The target is an archaeal lipoate–protein ligase, possibly a single domain of it: MRTITHVYKPKDGKMIRVILALDNGKISKVVFAGDFFIDPPEKIKELENTLNGKGIEEALHLIETLLGEKVNLIGCSIEDFKKALHEAYTKSRA

The starting binder is a nanobody, numbered sequentially along its chain: QVQLQESGGGLVQAGGSLRLSCAASGSVYGLLAAGWYRQAPGKEREQVAGIIGGDATDYADSVKGRFTISRDNDTVYLQMNSLKPEDTAVYYCAAVYRRSGYGWGNQEYWGQGTQVTVSS

Every structure and every effect on binding described here is a computed prediction, not a measurement.

Q: In trial 1, does p.Trp104Phe help or hurt?

A: Neither, by prediction. The binder's CDR3 tryptophan lies against target Asp35, Phe36 and Phe37, whereas phenylalanine reaches only Phe37. The larger ring's extra coverage seems to contribute little. The starting design remains the parent sequence, the best so far and the base for the next change.

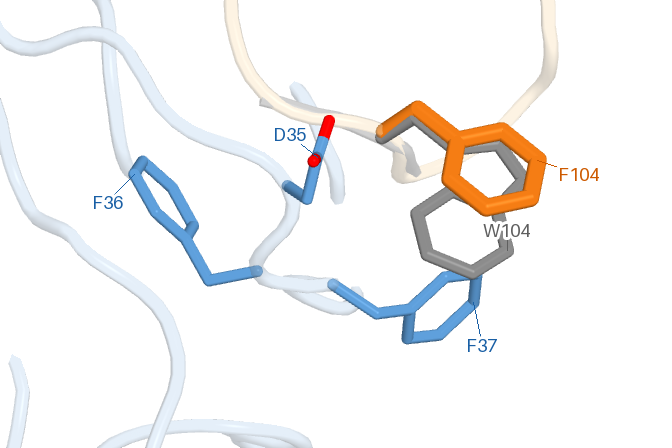
Close-up of p.Trp104Phe with target Asp35, Phe36 and Phe37, showing the old side chain in gray, the new one in orange and target residues in blue. In every panel, a dashed line is a polar contact in that particular model; the text follows the consensus of the predictions, so the two can differ.

Q: What's the verdict on p.Arg98Tyr in trial 2?

A: Neutral. Predicted binding is about unchanged. The CDR3 arginine sits near another positive charge, target Lys45. Tyrosine removes that pairing but only grazes target Pro41, so it appears to offer little in return. The change is dropped.

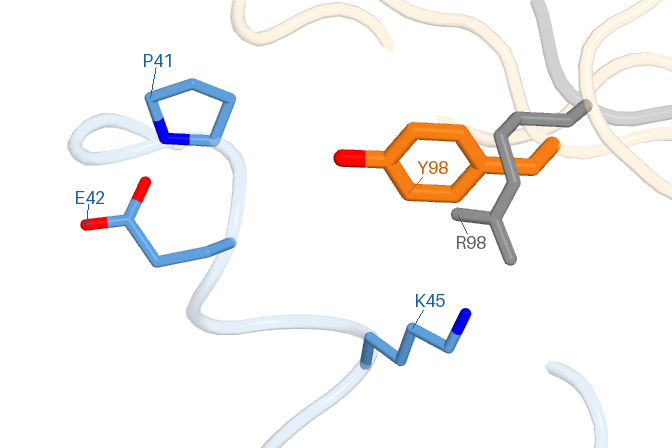
Close-up of p.Arg98Tyr with target Pro41, Glu42 and Lys45.

Q: Judge trial 3, p.Asp58Ser + p.Asn106Asp: does binding to the target drop?

A: No, it is predicted to hold steady, though the pose shifts. In CDR2, Ser58 keeps the aspartate's hydrogen bond to the backbone of target Thr3 and adds one to its side chain. In CDR3, Asp106 trades a hydrogen bond to the target Phe32 backbone for a salt bridge with target Arg17. Binder Tyr102 loses its bond to target Asp39. Gains and losses may cancel, and neither change is kept.

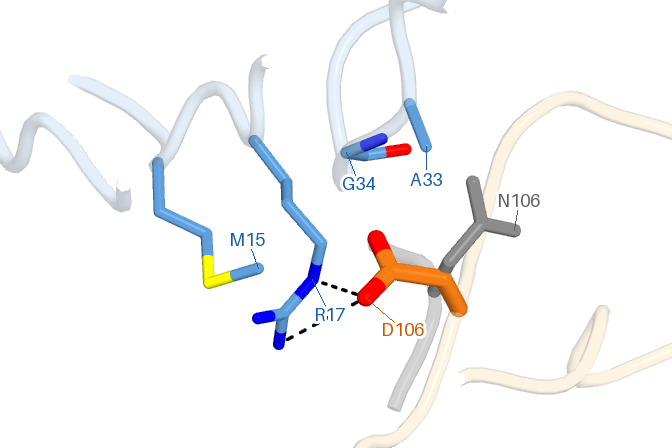
Close-up of p.Asn106Asp, with the old binder laid onto the new pose, beside target Met15, Arg17, Ala33 and Gly34.

Q: In trial 4, does p.Leu32Tyr + p.Trp104Leu help or hurt?

A: Hurts, according to the prediction. In the parent sequence, CDR1's Leu32 rests on target Val31, and Trp104 covers target Asp35 to Phe37. The variant cannot be placed reliably, so there are no new contacts to explain the loss or assign it to either change. Both are discarded.

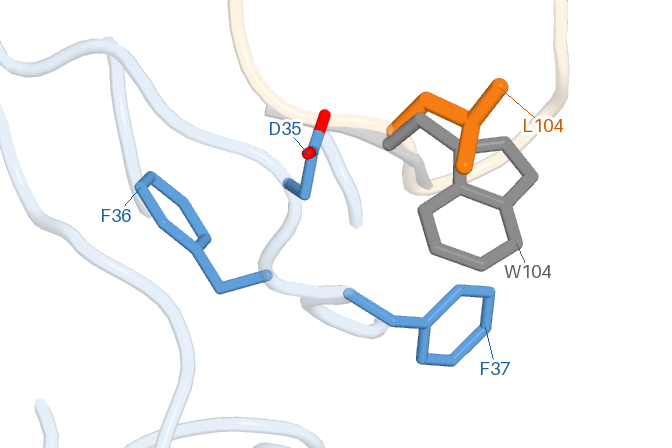
Close-up of p.Trp104Leu with target Asp35, Phe36 and Phe37.

Q: What's the verdict on p.Ala56Ile + p.Glu108Trp in trial 5?

A: Favourable: predicted binding improves. In CDR2, Ala56 touches only target Met1, while isoleucine also reaches target Ala21 and Lys29. In CDR3, Trp108 gives up the glutamate's salt bridge with target Arg17 but lies against both that residue and target Ile19. Binder Gln107 gains hydrogen bonds to target Gly34 and Asp35, as binder Arg99 loses its Asp35 salt bridge. Covering more nonpolar surface on the target's strands plausibly outweighs the lost charge pairs, though this trial cannot divide the credit. Both changes enter the parent sequence.

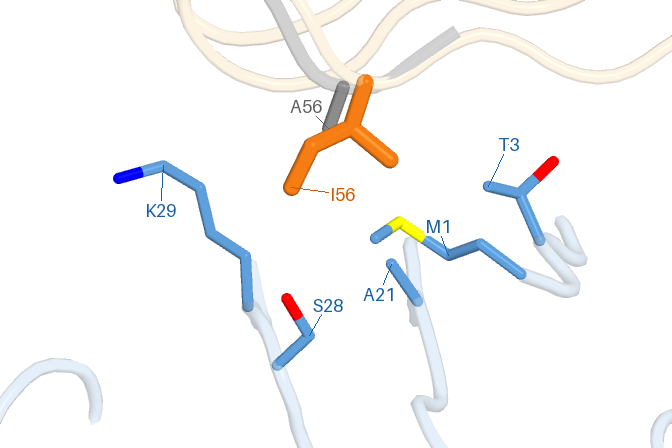
Close-up of p.Ala56Ile with target Met1, Thr3, Ala21, Ser28 and Lys29.

Q: Judge trial 6, p.Gly105Val: does binding drop?

A: Yes, the prediction is that it drops. This CDR3 glycine makes a backbone-to-backbone hydrogen bond with target Phe36, which valine replaces with nonpolar contact. Binder Gly103 also loses its backbone bond to target Ile38. In this loop, the branched side chain seems to upset the backbone pairing, at a cost that gains elsewhere do not repay. Glycine stays.

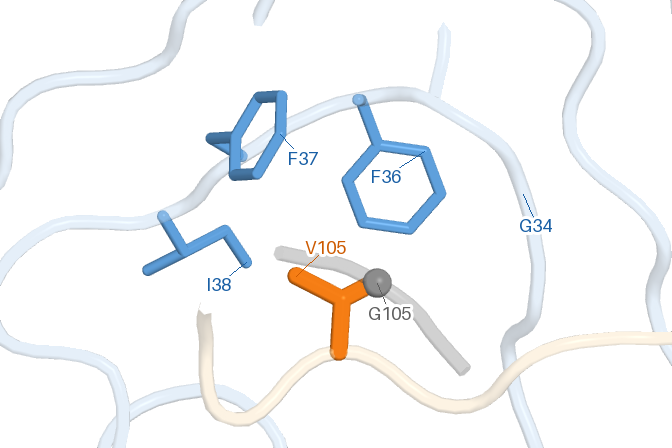
Close-up of p.Gly105Val with target Gly34, Phe36, Phe37 and Ile38.

Q: In trial 7, does p.Ile52Leu + p.Tyr102Arg help or hurt?

A: Neither, as modelled. In CDR2, Leu52 keeps the isoleucine's contacts with target Ile19, Lys29 and Val31, and exchanges Val30 for Leu20 and Ala21. In CDR3, Tyr102 lies along target Phe37, Asp39 and Pro41 and hydrogen-bonds to Asp39, whereas arginine merely brushes Phe37 and Asp39. A gain at one site could be masking a loss at the other. The parent sequence stands.

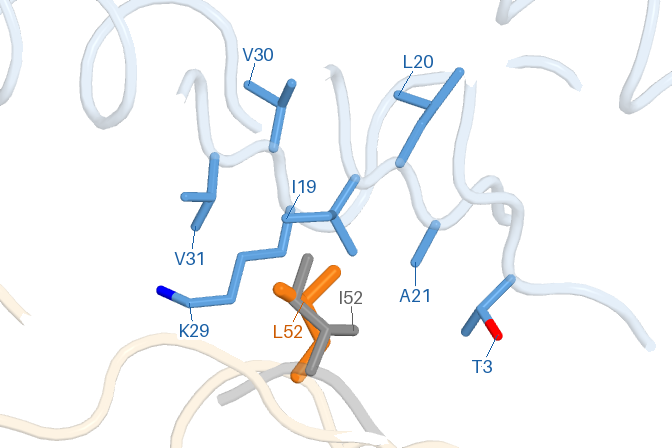
Close-up of p.Ile52Leu with target Thr3, Ile19 to Ala21, and Lys29 to Val31.

Q: What's the verdict on p.Ile52Leu + p.Gln107Arg in trial 8?

A: Favourable, with stronger predicted binding. Leu52 makes the same contacts as in trial 7. In CDR3, Arg107 replaces the glutamine's hydrogen bonds to target Gly34 and Asp35 with a salt bridge to Asp35, a natural partner for a positive side chain. Binder Tyr102 lets go of target Phe37 and Asp39. The salt bridge is a plausible source of the gain, but neither change is tested alone. Both are carried forward.

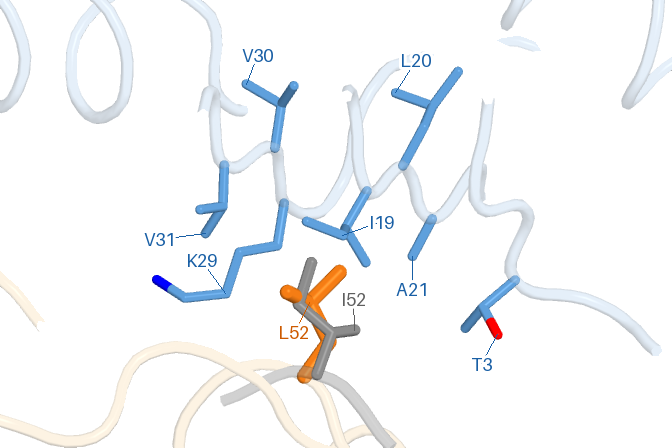
Close-up of p.Ile52Leu among target Thr3, Ile19 to Ala21, and Lys29 to Val31.

Q: Judge trial 9, p.Trp104Arg: does binding drop?

A: No, it is predicted to climb. The tryptophan covers target Asp35, Phe36 and Phe37, while arginine only skims target Ile38 and Pro41, so its own contacts do not explain the gain. Binder Tyr102 returns to target Phe37 and Asp39, binder Asp58 gains a hydrogen bond to target Thr3, and binder Gly105 loses its backbone bond to target Phe36. The benefit may come from the loop resettling. Arg104 joins the parent sequence.

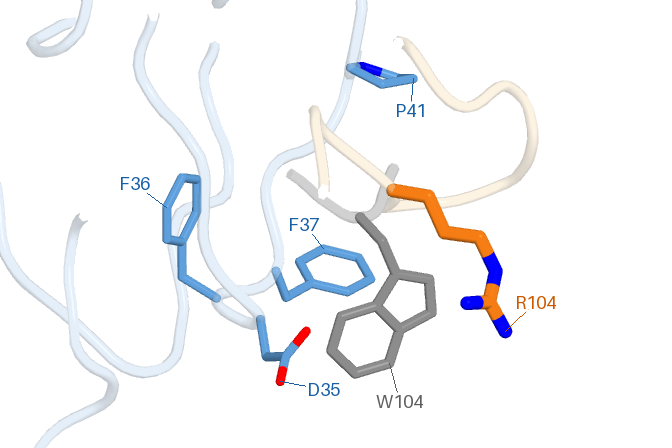
Close-up of p.Trp104Arg with target Asp35, Phe36, Phe37 and Pro41.

Q: In trial 10, does p.Ala33Val + p.Gly105Val help or hurt?

A: Hurts, and the predicted loss is large. In CDR1, Val33 keeps the alanine's contact with target Ile19 and adds target Val31, which binder Leu52 loses. Val105 meets target Phe36, where glycine only grazed target Ile38. Val33 may crowd its neighbour, and Val105 takes the placement that fared poorly in trial 6. Neither is kept.

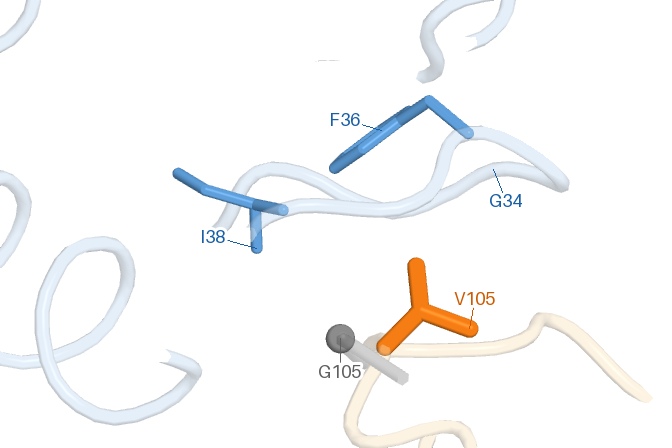
Close-up of p.Gly105Val with target Gly34, Phe36 and Ile38.

Q: What's the verdict on p.Gly54Glu + p.Tyr102Arg in trial 11?

A: Favourable: binding is expected to improve. Position 54 in CDR2 has no consistent target contact before or after. Arg102 gives up the tyrosine's contact with target Phe37 but forms a salt bridge with target Asp39, which it lacked in trial 7. Binder Gly103 also hydrogen-bonds to Asp39. Engaging this acidic residue is the visible explanation, although Glu54 could contribute indirectly. Both changes are retained.

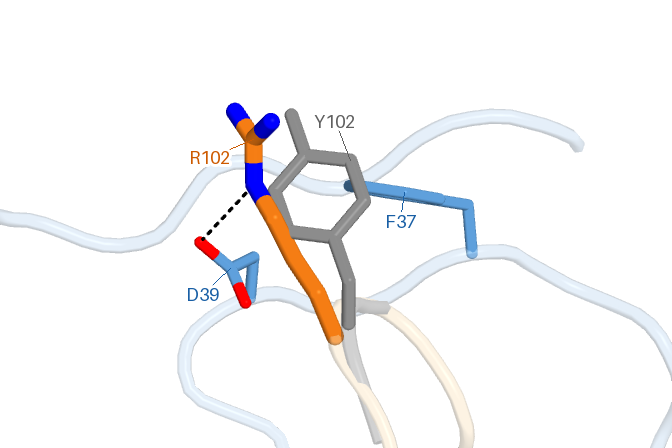
Close-up of p.Tyr102Arg with target Phe37 and Asp39.

Q: Judge trial 12, p.Tyr29Ser + p.Ala33Val: does binding drop?

A: Yes, it drops in the prediction. Neither residue at CDR1 position 29 holds a contact with the target. Val33 again extends from target Ile19 to Val31, and binder Leu52 again loses ground, this time at target Leu20 and Ala21. The repetition suggests that position 33 has little spare room. The pair is set aside.

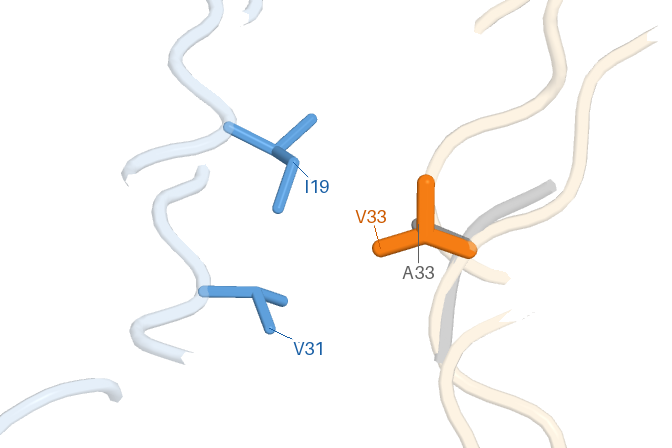
Close-up of p.Ala33Val with target Ile19 and Val31.

Q: In trial 13, does p.Tyr29Ser + p.Gly105Val help or hurt?

A: Helps, by prediction. Position 29 still makes no lasting contact. Gly105 scarcely meets target Ile38, but valine now settles on target Pro41, away from Phe36, where it sat in trials 6 and 10. Binder Val96 gains target Val31 and binder Asn106 gains target Ile44, while the Arg102 salt bridge and Gly103's backbone bond to target Ile38 disappear. Valine's value seems to depend on where the surrounding loop puts it, though Ser29 may share the credit. Both enter the parent sequence.

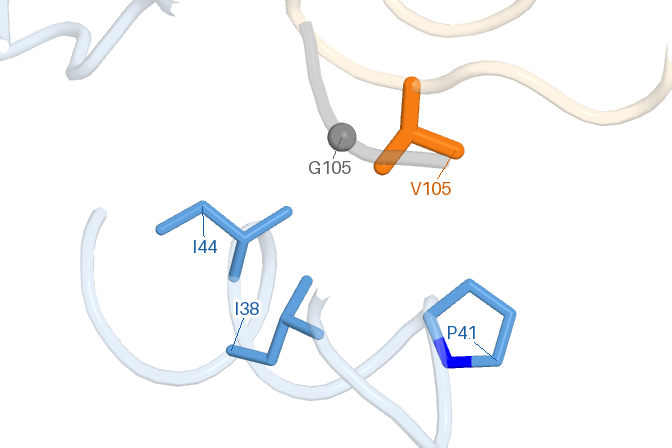
Close-up of p.Gly105Val with target Ile38, Pro41 and Ile44.

Q: What's the verdict on p.Val96Ala + p.Asn106Asp in trial 14?

A: Unfavourable, with much weaker predicted binding. In CDR3, Val96 rests on target Val31 and Ala33, while alanine hardly reaches Ala33. Asn106 hydrogen-bonds to target Glu48 and the target Phe32 backbone. Aspartate's side chain cannot donate such bonds, and it brings a negative charge close to Glu48. Its tolerance in trial 3 came in a shifted pose, with target Arg17 as a partner. Either change could be costly here, and both are rejected.

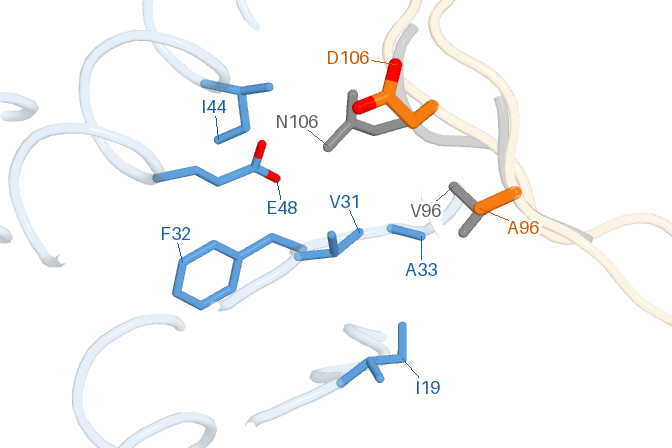
Close-up of p.Val96Ala + p.Asn106Asp with target Ile19, Val31, Phe32, Ala33, Ile44 and Glu48.

Q: Judge trial 15, p.Arg98Tyr + p.Asn106Tyr: does binding drop?

A: Yes, predicted binding drops sharply. Arg98 now has a salt bridge with target Glu48, absent in trial 2, and tyrosine keeps only the contact with target Lys45. Tyr106 gains target Phe36, Ile38 and a bond to the Pro41 backbone, but loses the asparagine's bonds to target Phe32 and Glu48. Added bulk apparently cannot make up for leaving Glu48 without these partners. The parent sequence is unchanged.

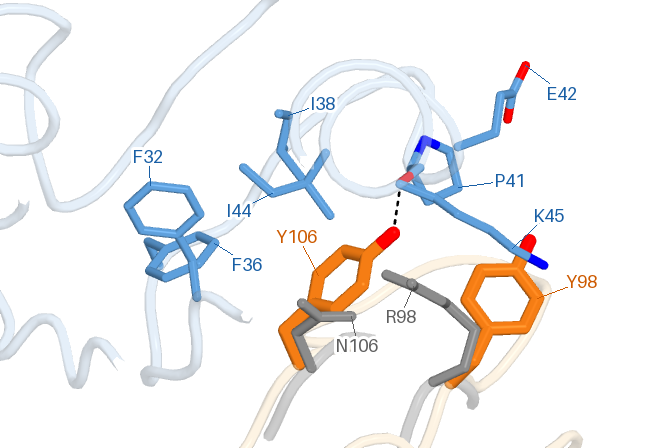
Close-up of p.Arg98Tyr + p.Asn106Tyr with target Phe32, Phe36, Ile38, Pro41, Glu42, Ile44 and Lys45.

Q: In trial 16, does p.Asp58Asn + p.Arg107Asn help or hurt?

A: Hurts badly, as computed. Asn58 still touches target Thr3 but lacks the aspartate's hydrogen bond. Asn107, shorter and uncharged, loses the salt bridge with target Asp35 and only brushes target Gly34. Losing these polar anchors together probably explains the fall, in unknown shares. Neither change is adopted.

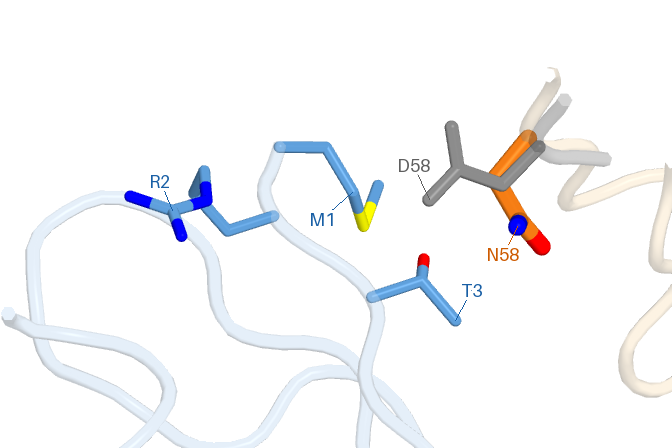
Close-up of p.Asp58Asn with target Met1, Arg2 and Thr3.

Q: What's the verdict on p.Trp108Glu in trial 17?

A: Unfavourable: predicted binding is far weaker. Restoring glutamate recovers the salt bridge with target Arg17 but gives up the tryptophan's contact with target Ile19. Binder Val96 also slips off target Val31. As a lone change, this isolates the value of Trp108, and suggests that a broad ring across Arg17 and Ile19 is worth more than an opposite charge. Tryptophan stays.

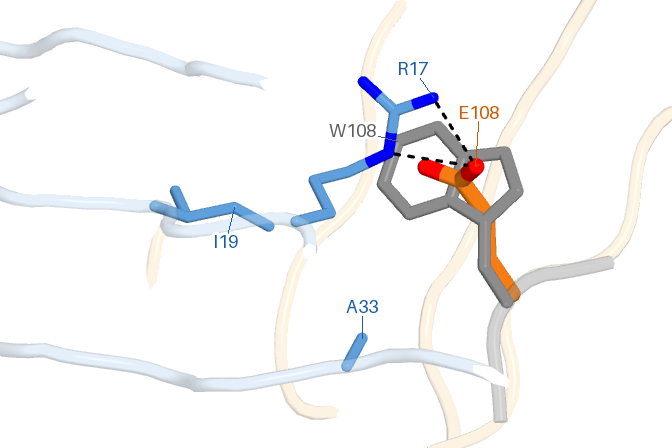
Close-up of p.Trp108Glu with target Arg17, Ile19 and Ala33.

Q: Judge trial 18, p.Leu52Ile + p.Asp58Thr: does binding drop?

A: Yes, it is predicted to drop steeply. Ile52 keeps target Ile19 and Lys29 and picks up Thr3, but loses the leucine's contacts with Leu20, Ala21 and Val31. Thr58 preserves the aspartate's hydrogen bond to target Thr3. The contacts point toward a poorer fit for isoleucine, which branches nearer the backbone, but losing the charge at 58 could also matter. Both changes are dropped.

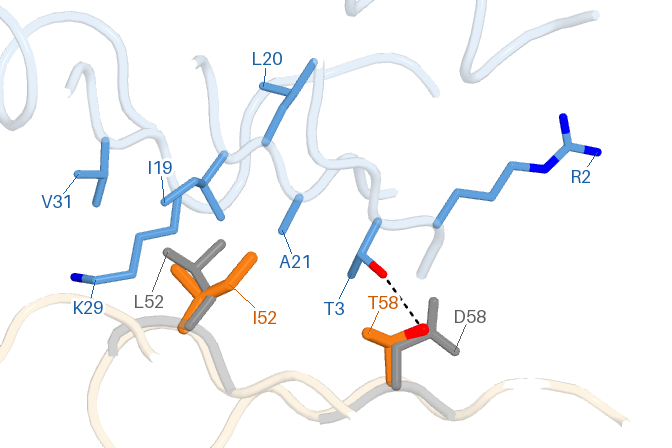
Close-up of p.Leu52Ile + p.Asp58Thr with target Arg2, Thr3, Ile19, Leu20, Ala21, Lys29 and Val31.

The best design overall comes from trial 13 and is predicted to bind far better than the start, with a confidently modelled interface. It carries p.Tyr29Ser + p.Ile52Leu + p.Gly54Glu + p.Ala56Ile + p.Tyr102Arg + p.Trp104Arg + p.Gly105Val + p.Gln107Arg + p.Glu108Trp.

Its sequence is: QVQLQESGGGLVQAGGSLRLSCAASGSVSGLLAAGWYRQAPGKEREQVAGILGEDITDYADSVKGRFTISRDNDTVYLQMNSLKPEDTAVYYCAAVYRRSGRGRVNRWYWGQGTQVTVSS

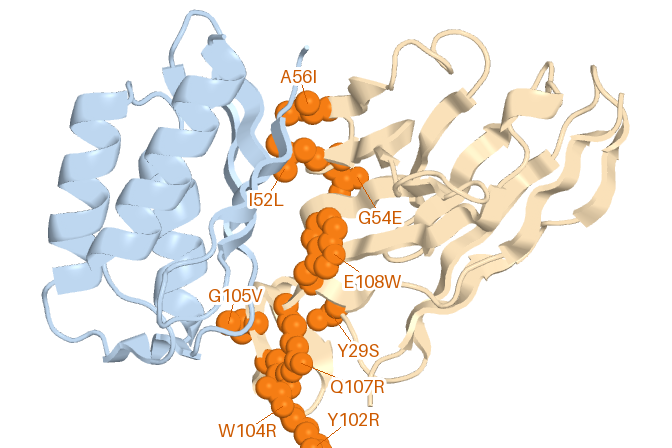
The whole final complex, with the target in pale blue, the binder in pale orange and side chains that differ from the start as orange spheres.

Q: What does this target want from a binder?

A: The predictions favour nonpolar cover for the target's strands around Ile19, Ala21 and Val31. The binder supplies it with Leu32, a small Ala33, Leu52, Ile56, Val96 and, best supported of all, the large aromatic Trp108.

Around that patch, they favour matched polar partners: binder Arg107 for target Asp35, binder Arg98 and the hydrogen-bond donor Asn106 for target Glu48, and binder Asp58 for target Thr3. Most of these preferences rest on paired changes. Arg104 is favoured despite making little contact, and Val105 only in a setting where it reaches target Pro41.

The predictions argue against enlarging binder position 33, shrinking 96, placing a negative charge near target Glu48, steering a valine at 105 onto target Phe36, and trading the ring at 108 for a salt bridge.